The starting design is a 115-residue nanobody that sits against the strands of a DUF4873 domain-containing protein from an unclassified Streptomyces, reaching the target's N-terminus and a loop as well. All structures and binding outcomes described here are computed, not measured.

Target sequence: MPRHIESDAVLVIDGTEWAVYARVSIFGDGAQVKGWFGSLRSDDLRLERELLNARVAILRMPDGKEGLIRTSDGPSSRRGEVAFTGSGRPPA

Starting nanobody: QVQLVESGGGLVQAGGSLRLSCAASGFTFEIEVMAWYRQAPGKEREWVAAIDAIVGPTKYADSVKGRFTISRDNAKNTVYLQMNSLKPEDTAVYYCYVYAGEDYWGQGTQVTVSA

Predicted structure:
Amino acid sequence: MPRHIESDAVLVIDGTEWAVYARVSIFGDGAQVKGWFGSLRSDDLRLERELLNARVAILRMPDGKEGLIRTSDGPSSRRGEVAFTGSGRPPA
Amino acid sequence: QVQLVESGGGLVQAGGSLRLSCAASGFTFEIEVMAWYRQAPGKEREWVAAIDAIVGPTKYADSVKGRFTISRDNAKNTVYLQMNSLKPEDTAVYYCYVYAGEDYWGQGTQVTVSA
């Protein structure tokens, strides 16, 4: 069964922290994670541009767990949502 | 109200191809991760493929990697599963899936692969 996390979180881009709302979906075969994806929402209109310029960032959940994320090269989401792909271990 | 309607299933011989479609409505399609699952008789529902929001990267179960391709058309609110080199082991009901506040499943479309 799929796993999902929705939470306020911190996105770290080149050492700068941004408050975000994160939605994370985790997929895999049985217990083995094969991928995780999601989206970020922020009240700060600059976040999308900064993340797309940096291409990578760290997503930190309230419990301190972190995951590396990347953006795609495509157009951004509507209404300030930015899609991402997880790399490595999810922040769960 | 969220709706997911699968189509494109059918009977096909081993080695053949099918393309499944899932028409979605009732949520903001482009910002949601979409996935396909399948369930064979007497087995638990298993994950097949997922595609990230927007025009996102894809991930696949090991059993279908290299044979199946998930894609999406955000203008049509539709996700697809192109299934090539089908095997009898791919016989199952295929379900479209989204999490939009809670889990939503389509009614499923039957795929039957004969030897």

Residues are numbered sequentially along each chain, not by an antibody scheme. The binder's Val33, Ala35, Trp47 and Ala50 gather around target Phe27, while its Val33, Asp52 and Lys59 meet target Phe37. Framework residues Tyr37 and Trp105 join CDR3's Tyr97 and Tyr99 in covering the target's Met1, Pro2 and His4. Salt bridges link binder Glu30, Glu32 and Asp62 to target Arg78, Arg23 and Lys34, respectively. This design is the initial running best.

Round 1 makes D52E and A53D in CDR2. Asp52 rests on target Phe37 and hydrogen-bonds to Thr85, while Ala53 grazes target Ala83. When the pair is introduced, predicted binding declines. The variant cannot be placed reliably, so contacts offer no explanation, though a longer acid or an added charge may suit this largely uncharged patch poorly.

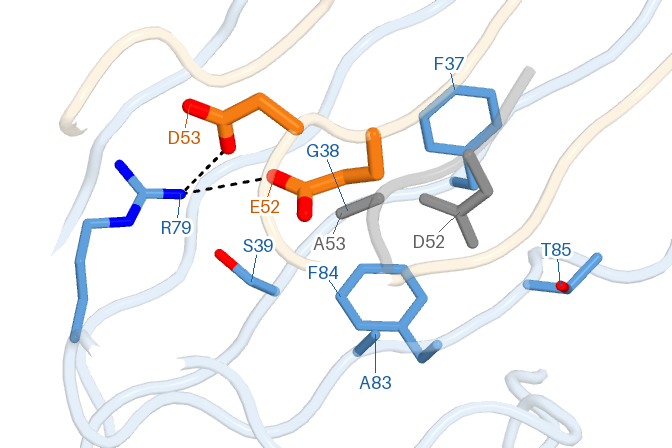
D52E and A53D near target Phe37, Ala83 and Thr85, with old side chains gray, new ones orange and target residues blue. Throughout, dashed lines are the polar contacts of just the one model drawn; the text follows the consensus of the predictions, so the two can differ.

Round 2 reverses a CDR1 charge with E32R, replacing the glutamate paired with target Arg23. Think of it as a neutral mutation for predicted binding. Arg32 sits near the like charge of Arg23 but bridges to target Glu6, and binder Asp52 gains contact with target Gly38. With both charges nearby, one pairing probably substitutes for the other. Glu32 stays.

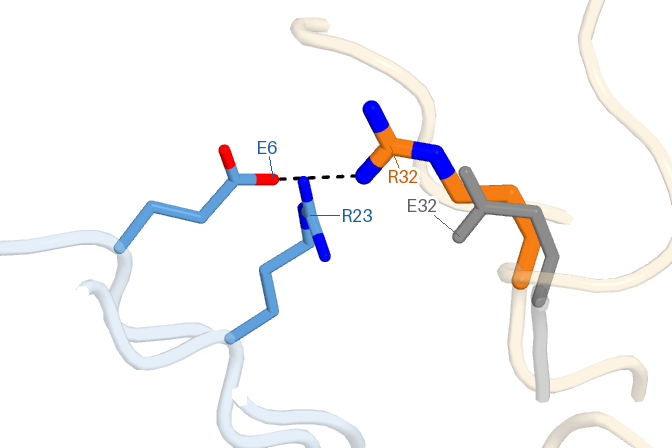
E32R with target Glu6 and Arg23.

Round 3 applies Y99K to a CDR3 tyrosine lying against target His4. The variant is predicted to perform far worse than the running best. No dependable pose emerges, but a likely reason is that a flexible, charged lysine cannot replace a flat ring against the histidine.

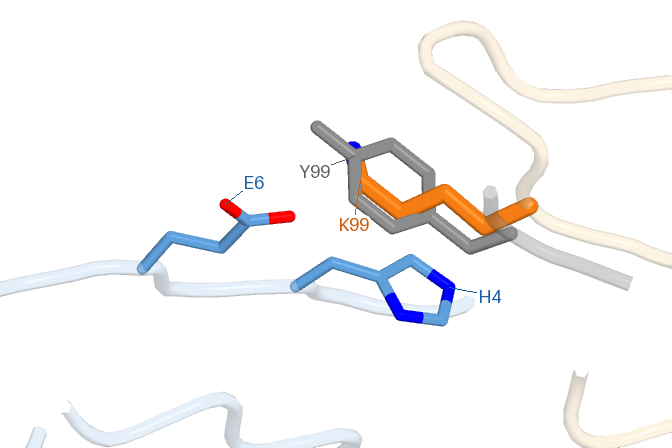
Y99K with target His4 and Glu6.

Round 4 tries G101D in CDR3, where the glycine only brushes target Glu6. Versus the running best, G101D is expected to bind about equally well, and it is not kept. Asp101 lies near the negative Glu6, but any repulsion seems small, perhaps because water screens it.

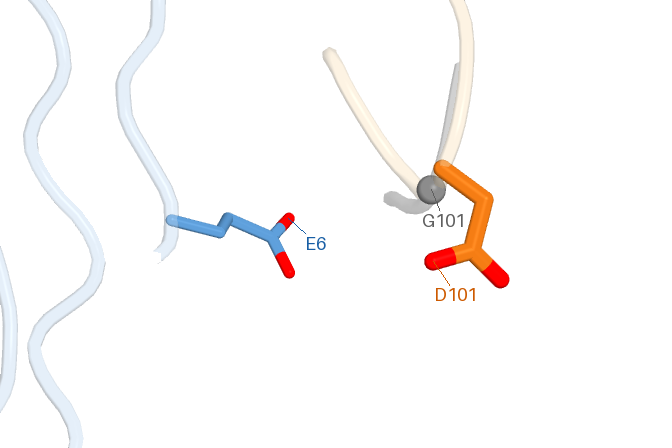
G101D with target Glu6.

Round 5 brings D103I to a CDR3 aspartate in faint contact with target Pro2 and His4. When it enters the running best, modelled binding holds steady. Ile103 merely skims Pro2, and binder Tyr37 picks up target Phe27. The acid appears dispensable, but with no gain from replacing it, Asp103 remains.

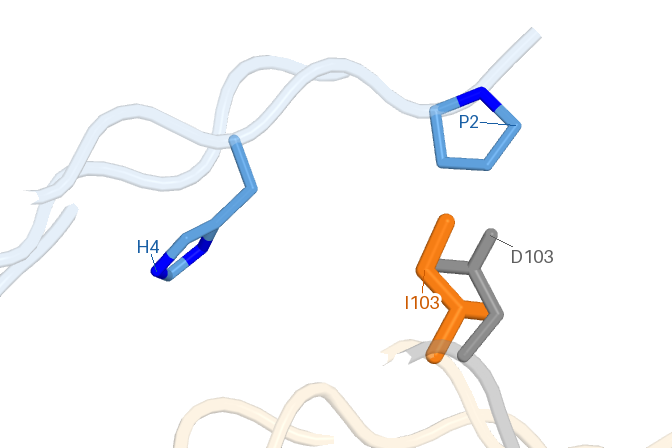
D103I with target Pro2 and His4.

Round 6 combines Y99E and D103G, changing the ring on target His4 and the aspartate at the fringe of Pro2 and His4. Think of the pair as a large downgrade to predicted binding. No trustworthy pose results. Losing Tyr99 is the likelier cause, given round 3, although glycine may also loosen the loop.

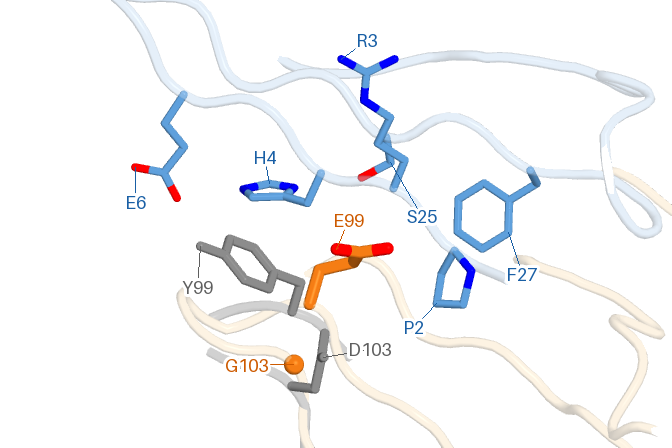
Y99E and D103G with target Pro2, His4 and Glu6.

Round 7 pairs Y97K with D103H. Binder Tyr97 lies against target Pro2 and His4 and hydrogen-bonds to the histidine, while Asp103 hardly reaches either. Against the target, this variant is computed to perform far worse than the running best. Its placement is uncertain. Since position 103 accepts isoleucine, suspicion falls on the lost tyrosine, though the mutations are not separated.

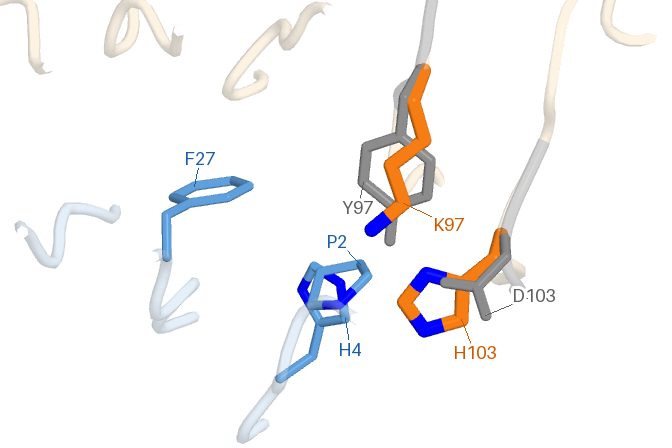
Y97K and D103H, laid onto the earlier design's pose, with target Pro2, His4 and Phe27.

Round 8 revisits the glycine beside target Glu6 with G101I. Versus the running best, it binds about equally well in the prediction. Ile101 still only grazes Glu6, suggesting a position with room to spare and little to grip. The starting design remains the running best.

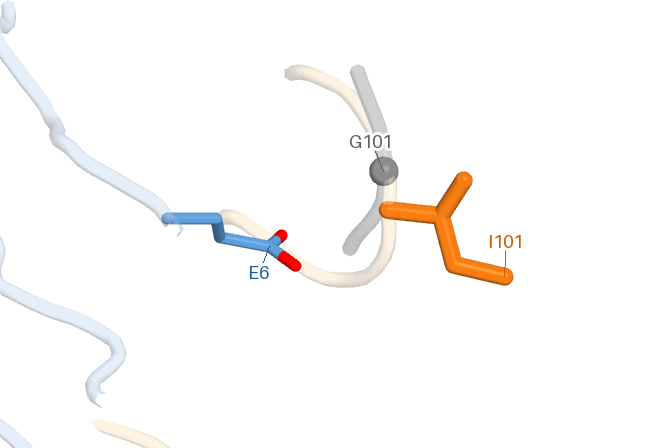
G101I with target Glu6.

Round 9 makes K59P in CDR2, where the lysine leans on target Gly35 and Phe37. When it is introduced, predicted binding improves greatly, and the variant becomes the running best. Pro59 contacts target Lys34 and Phe37, binder Tyr37 gains target Phe27, and binder Ile54 gains target Thr71 and Phe84. A compact, uncharged ring may fit beside Lys34 better than lysine does in this pose.

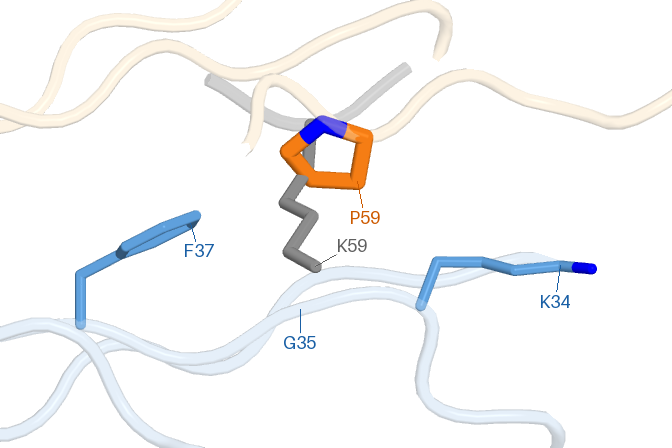
K59P with target Lys34, Gly35 and Phe37.

Round 10 joins F29D to the reversal P59K. Phe29, in CDR1, has no lasting target contact, while Pro59 touches target Lys34 and Phe37. Think of the pair as an upgrade to predicted binding, and both mutations are carried forward. The pose shifts, and Lys59 now lies on target Phe37 and Thr85 and hydrogen-bonds to the Gly86 backbone. Binder Val33 gains target His4. In exchange, binder Ala35 and Tyr37 leave target Phe27, Asp52 loses its bond to Thr85, and binder Glu32 and Glu46 approach the target acids Glu6 and Asp29.

This running best differs from the start only by F29D, so the net gain traces to a residue without steady contacts of its own. It may act through CDR1's shape or the binder's charge, favoring a pose in which lysine fits well.

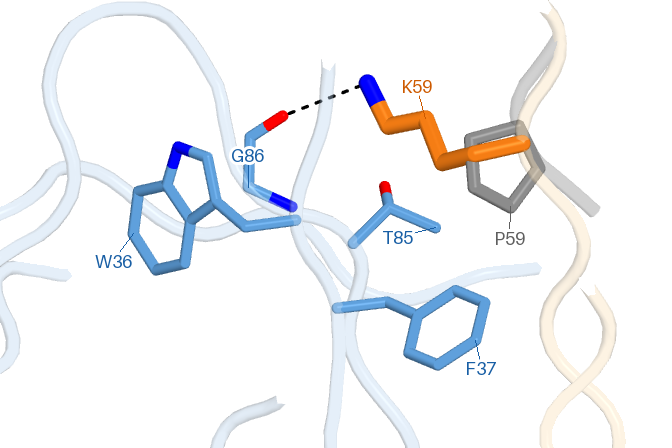
P59K, with the old binder laid onto the new pose, beside target Phe37, Thr85 and Gly86.

Round 11 tests A50D and Y97N. Binder Ala50 now touches target Phe27 and Phe37, while Tyr97 touches target Pro2 and hydrogen-bonds to His4. The variant is predicted to perform far worse than the running best. It finds no convincing pose. Burying a charge against two phenylalanines and removing the tyrosine ring could each be costly.

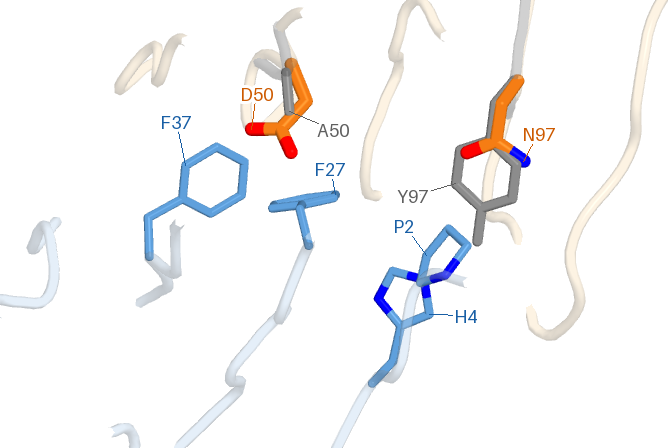
A50D and Y97N, laid onto the earlier design's pose, with target Pro2, His4, Phe27 and Phe37.

Round 12 makes A50M at the same phenylalanines and D103Q at the edge of target His4. Versus the running best, the pair is expected to bind worse. Met50 keeps both rings, and Gln103 hydrogen-bonds to the target's Pro2 backbone. However, binder Trp47 trades target Gly28 and Gly35 for Phe37, and binder Val33 loses Phe37. The larger residue at 50 may be displacing its neighbors.

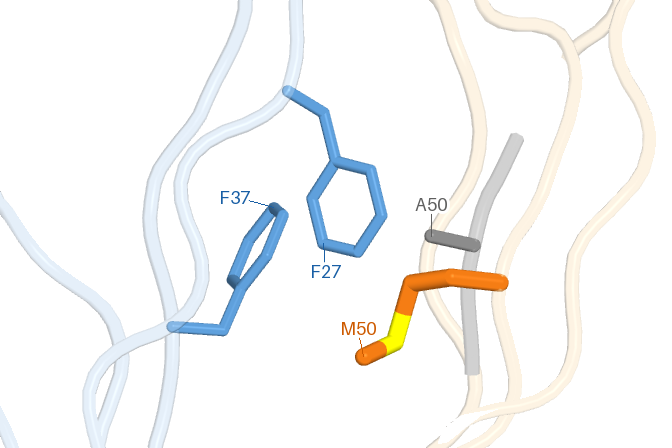
A50M with target Phe27 and Phe37.

Round 13 couples K59R with Y99L, altering the lysine on target Phe37, Thr85 and Gly86 and the tyrosine on His4. When they enter the running best, computed binding declines sharply. Arg59 retains the lysine's contacts and adds a hydrogen bond to the target's Trp36 backbone. Leu99 still touches His4, but binder Glu32 loses its bridge to target Arg23. These contacts hardly explain so large a drop, though it fits the other Tyr99 replacements in suggesting that the ring matters.

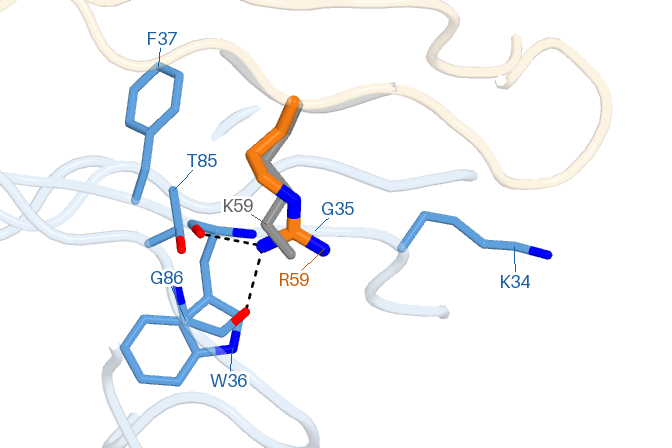
K59R with target Trp36, Phe37, Thr85 and Gly86.

Round 14 introduces T58Y and Y97W. Binder Thr58 skims target Phe37 and Thr85, and Tyr97 holds target Pro2 and His4. Think of the pair as a downgrade to modelled binding. Tyr58 only grazes Phe37, while Trp97 covers target Pro2 and Phe27 without the hydrogen bond to His4. Binder Val33 and Ala35 gain contacts too, so the lost bond may outweigh added packing, though Tyr58 could share the blame.

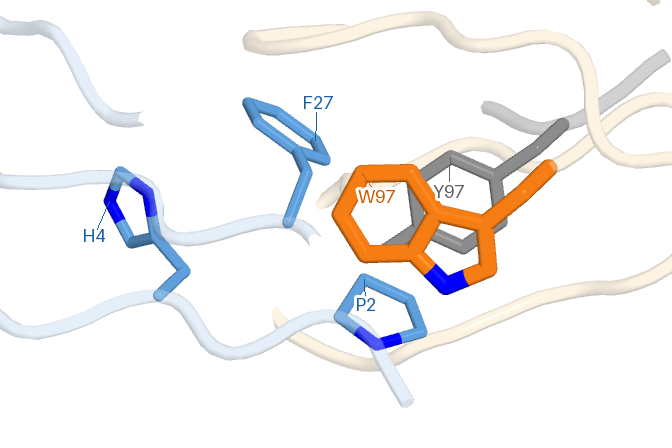
Y97W with target Pro2, His4 and Phe27.

Round 15 makes P57H and K59N in CDR2. Pro57 rests on target Phe37 and Ala83, and Lys59 spans target Phe37, Thr85 and Gly86. Against the target, the variant is predicted to perform worse than the running best. His57 keeps only Ala83 and Asn59 only Phe37. Binder Glu30 loses its bridge to target Arg78, although hydrogen bonds form elsewhere. Thinner packing over these strands is a plausible cause, with neither mutation isolated.

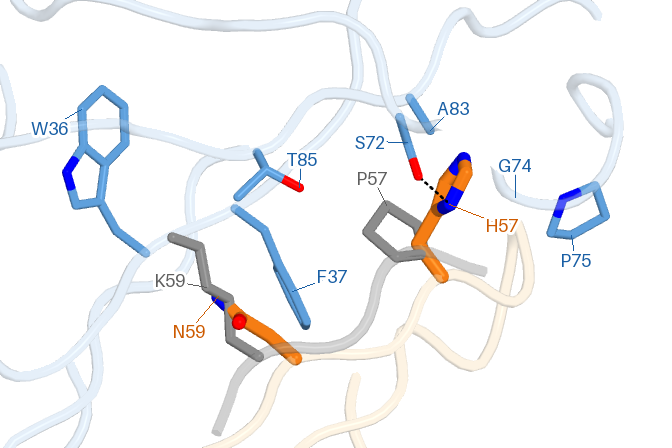
P57H and K59N with target Phe37, Ala83 and Thr85.

Round 16 tries A50Y and D103Y, at the alanine on target Phe27 and Phe37 and the aspartate near His4. Versus the running best, the pair is computed to bind far worse. Tyr50 touches both phenylalanines and Tyr103 reaches target Met1, but binder Trp47 again loses target Gly28 and Gly35. The echo of round 12 suggests crowding at position 50, although both rounds also change 103.

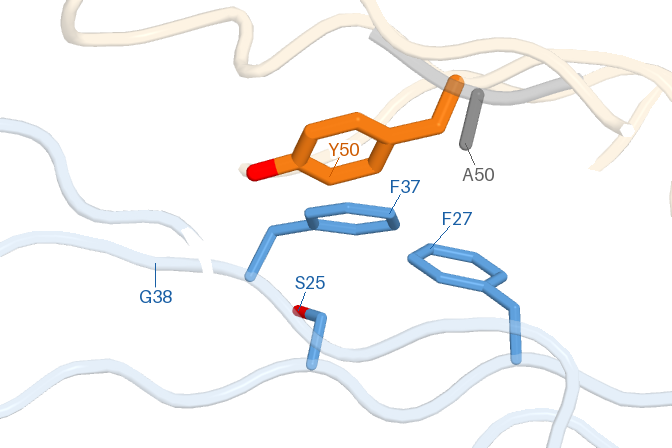
A50Y with target Phe27 and Phe37.

Round 17 applies V55F to a CDR2 valine lying on target Ser39, Glu81 and Ala83. When it is introduced, predicted binding holds steady. Phe55 keeps those partners and adds target Arg78, but binder Asp52 loses a salt bridge to target Arg23 and binder Pro57 leaves Phe37. Gains and losses seem to cancel, and Val55 stays.

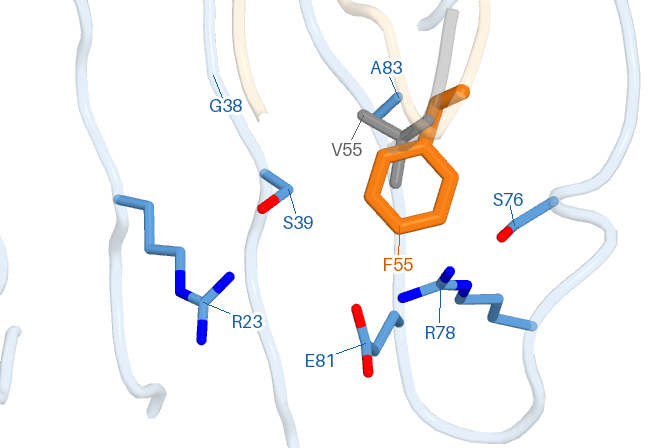
V55F with target Ser39, Arg78, Glu81 and Ala83.

Round 18 makes P57V at the proline on target Phe37 and Ala83. Think of it as an upgrade to predicted binding, and it is kept. Val57 touches the same residues, while binder Ile54 gains target Arg23 and binder Val33 loses Phe37. Both secondary changes also occur in poorer variants, so they explain little. Valine may fit the nonpolar patch more closely or free the backbone from proline's constraint.

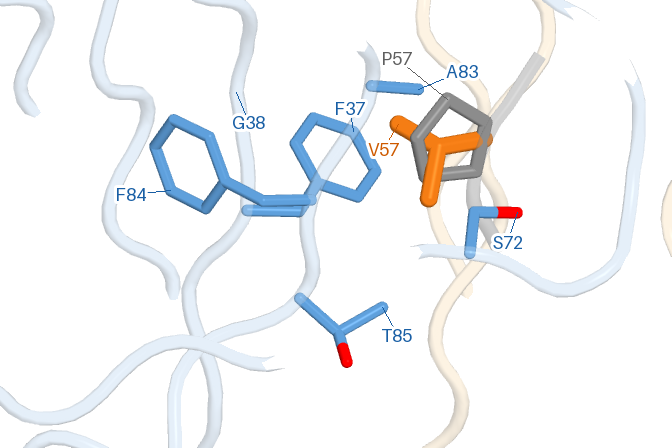
P57V with target Phe37 and Ala83.

The overall best design carries F29D and P57V. It has a confidently modelled interface and is predicted to bind far better than the start.

Final nanobody: QVQLVESGGGLVQAGGSLRLSCAASGFTDEIEVMAWYRQAPGKEREWVAAIDAIVGVTKYADSVKGRFTISRDNAKNTVYLQMNSLKPEDTAVYYCYVYAGEDYWGQGTQVTVSA

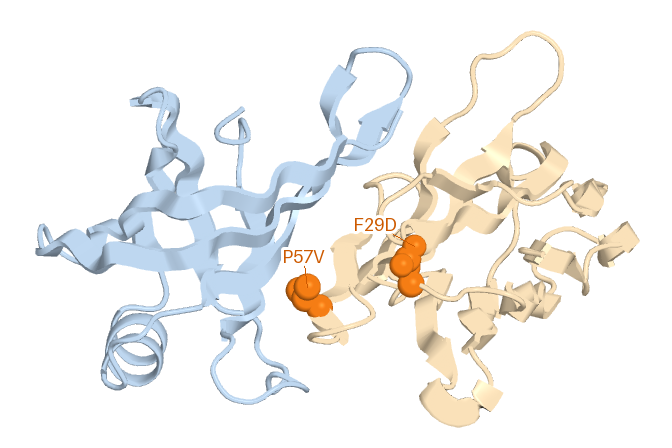
The whole final complex, with the target pale blue, the binder pale orange and side chains that differ from the start as orange spheres.

For this target, the predictions favor a binder that covers both the Phe27 and Phe37 patch and the N-terminal Pro2 and His4. On the phenylalanines, they favor a small Ala50 alongside binder Val33 and Trp47, with a compact, nonpolar valine at 57. At the N-terminus, they favor tyrosines at binder positions 97 and 99, one hydrogen-bonding to His4 and the other lying against it. Binder position 59 appears to depend on pose, with proline suiting the earlier one and lysine reaching the target's Gly86 backbone in the later one. Aspartate is preferred to phenylalanine at binder position 29, apparently indirectly, and binder Glu32 and Asp52 pair with target Arg23, although arginine is tolerated at 32.

Single mutations at binder positions 55, 101 and 103 make little predicted difference. The changes to avoid, with the caution that most appear only in pairs, are replacing Tyr97 or Tyr99, putting bulk or charge at position 50, and combining D52E with A53D or P57H with K59N.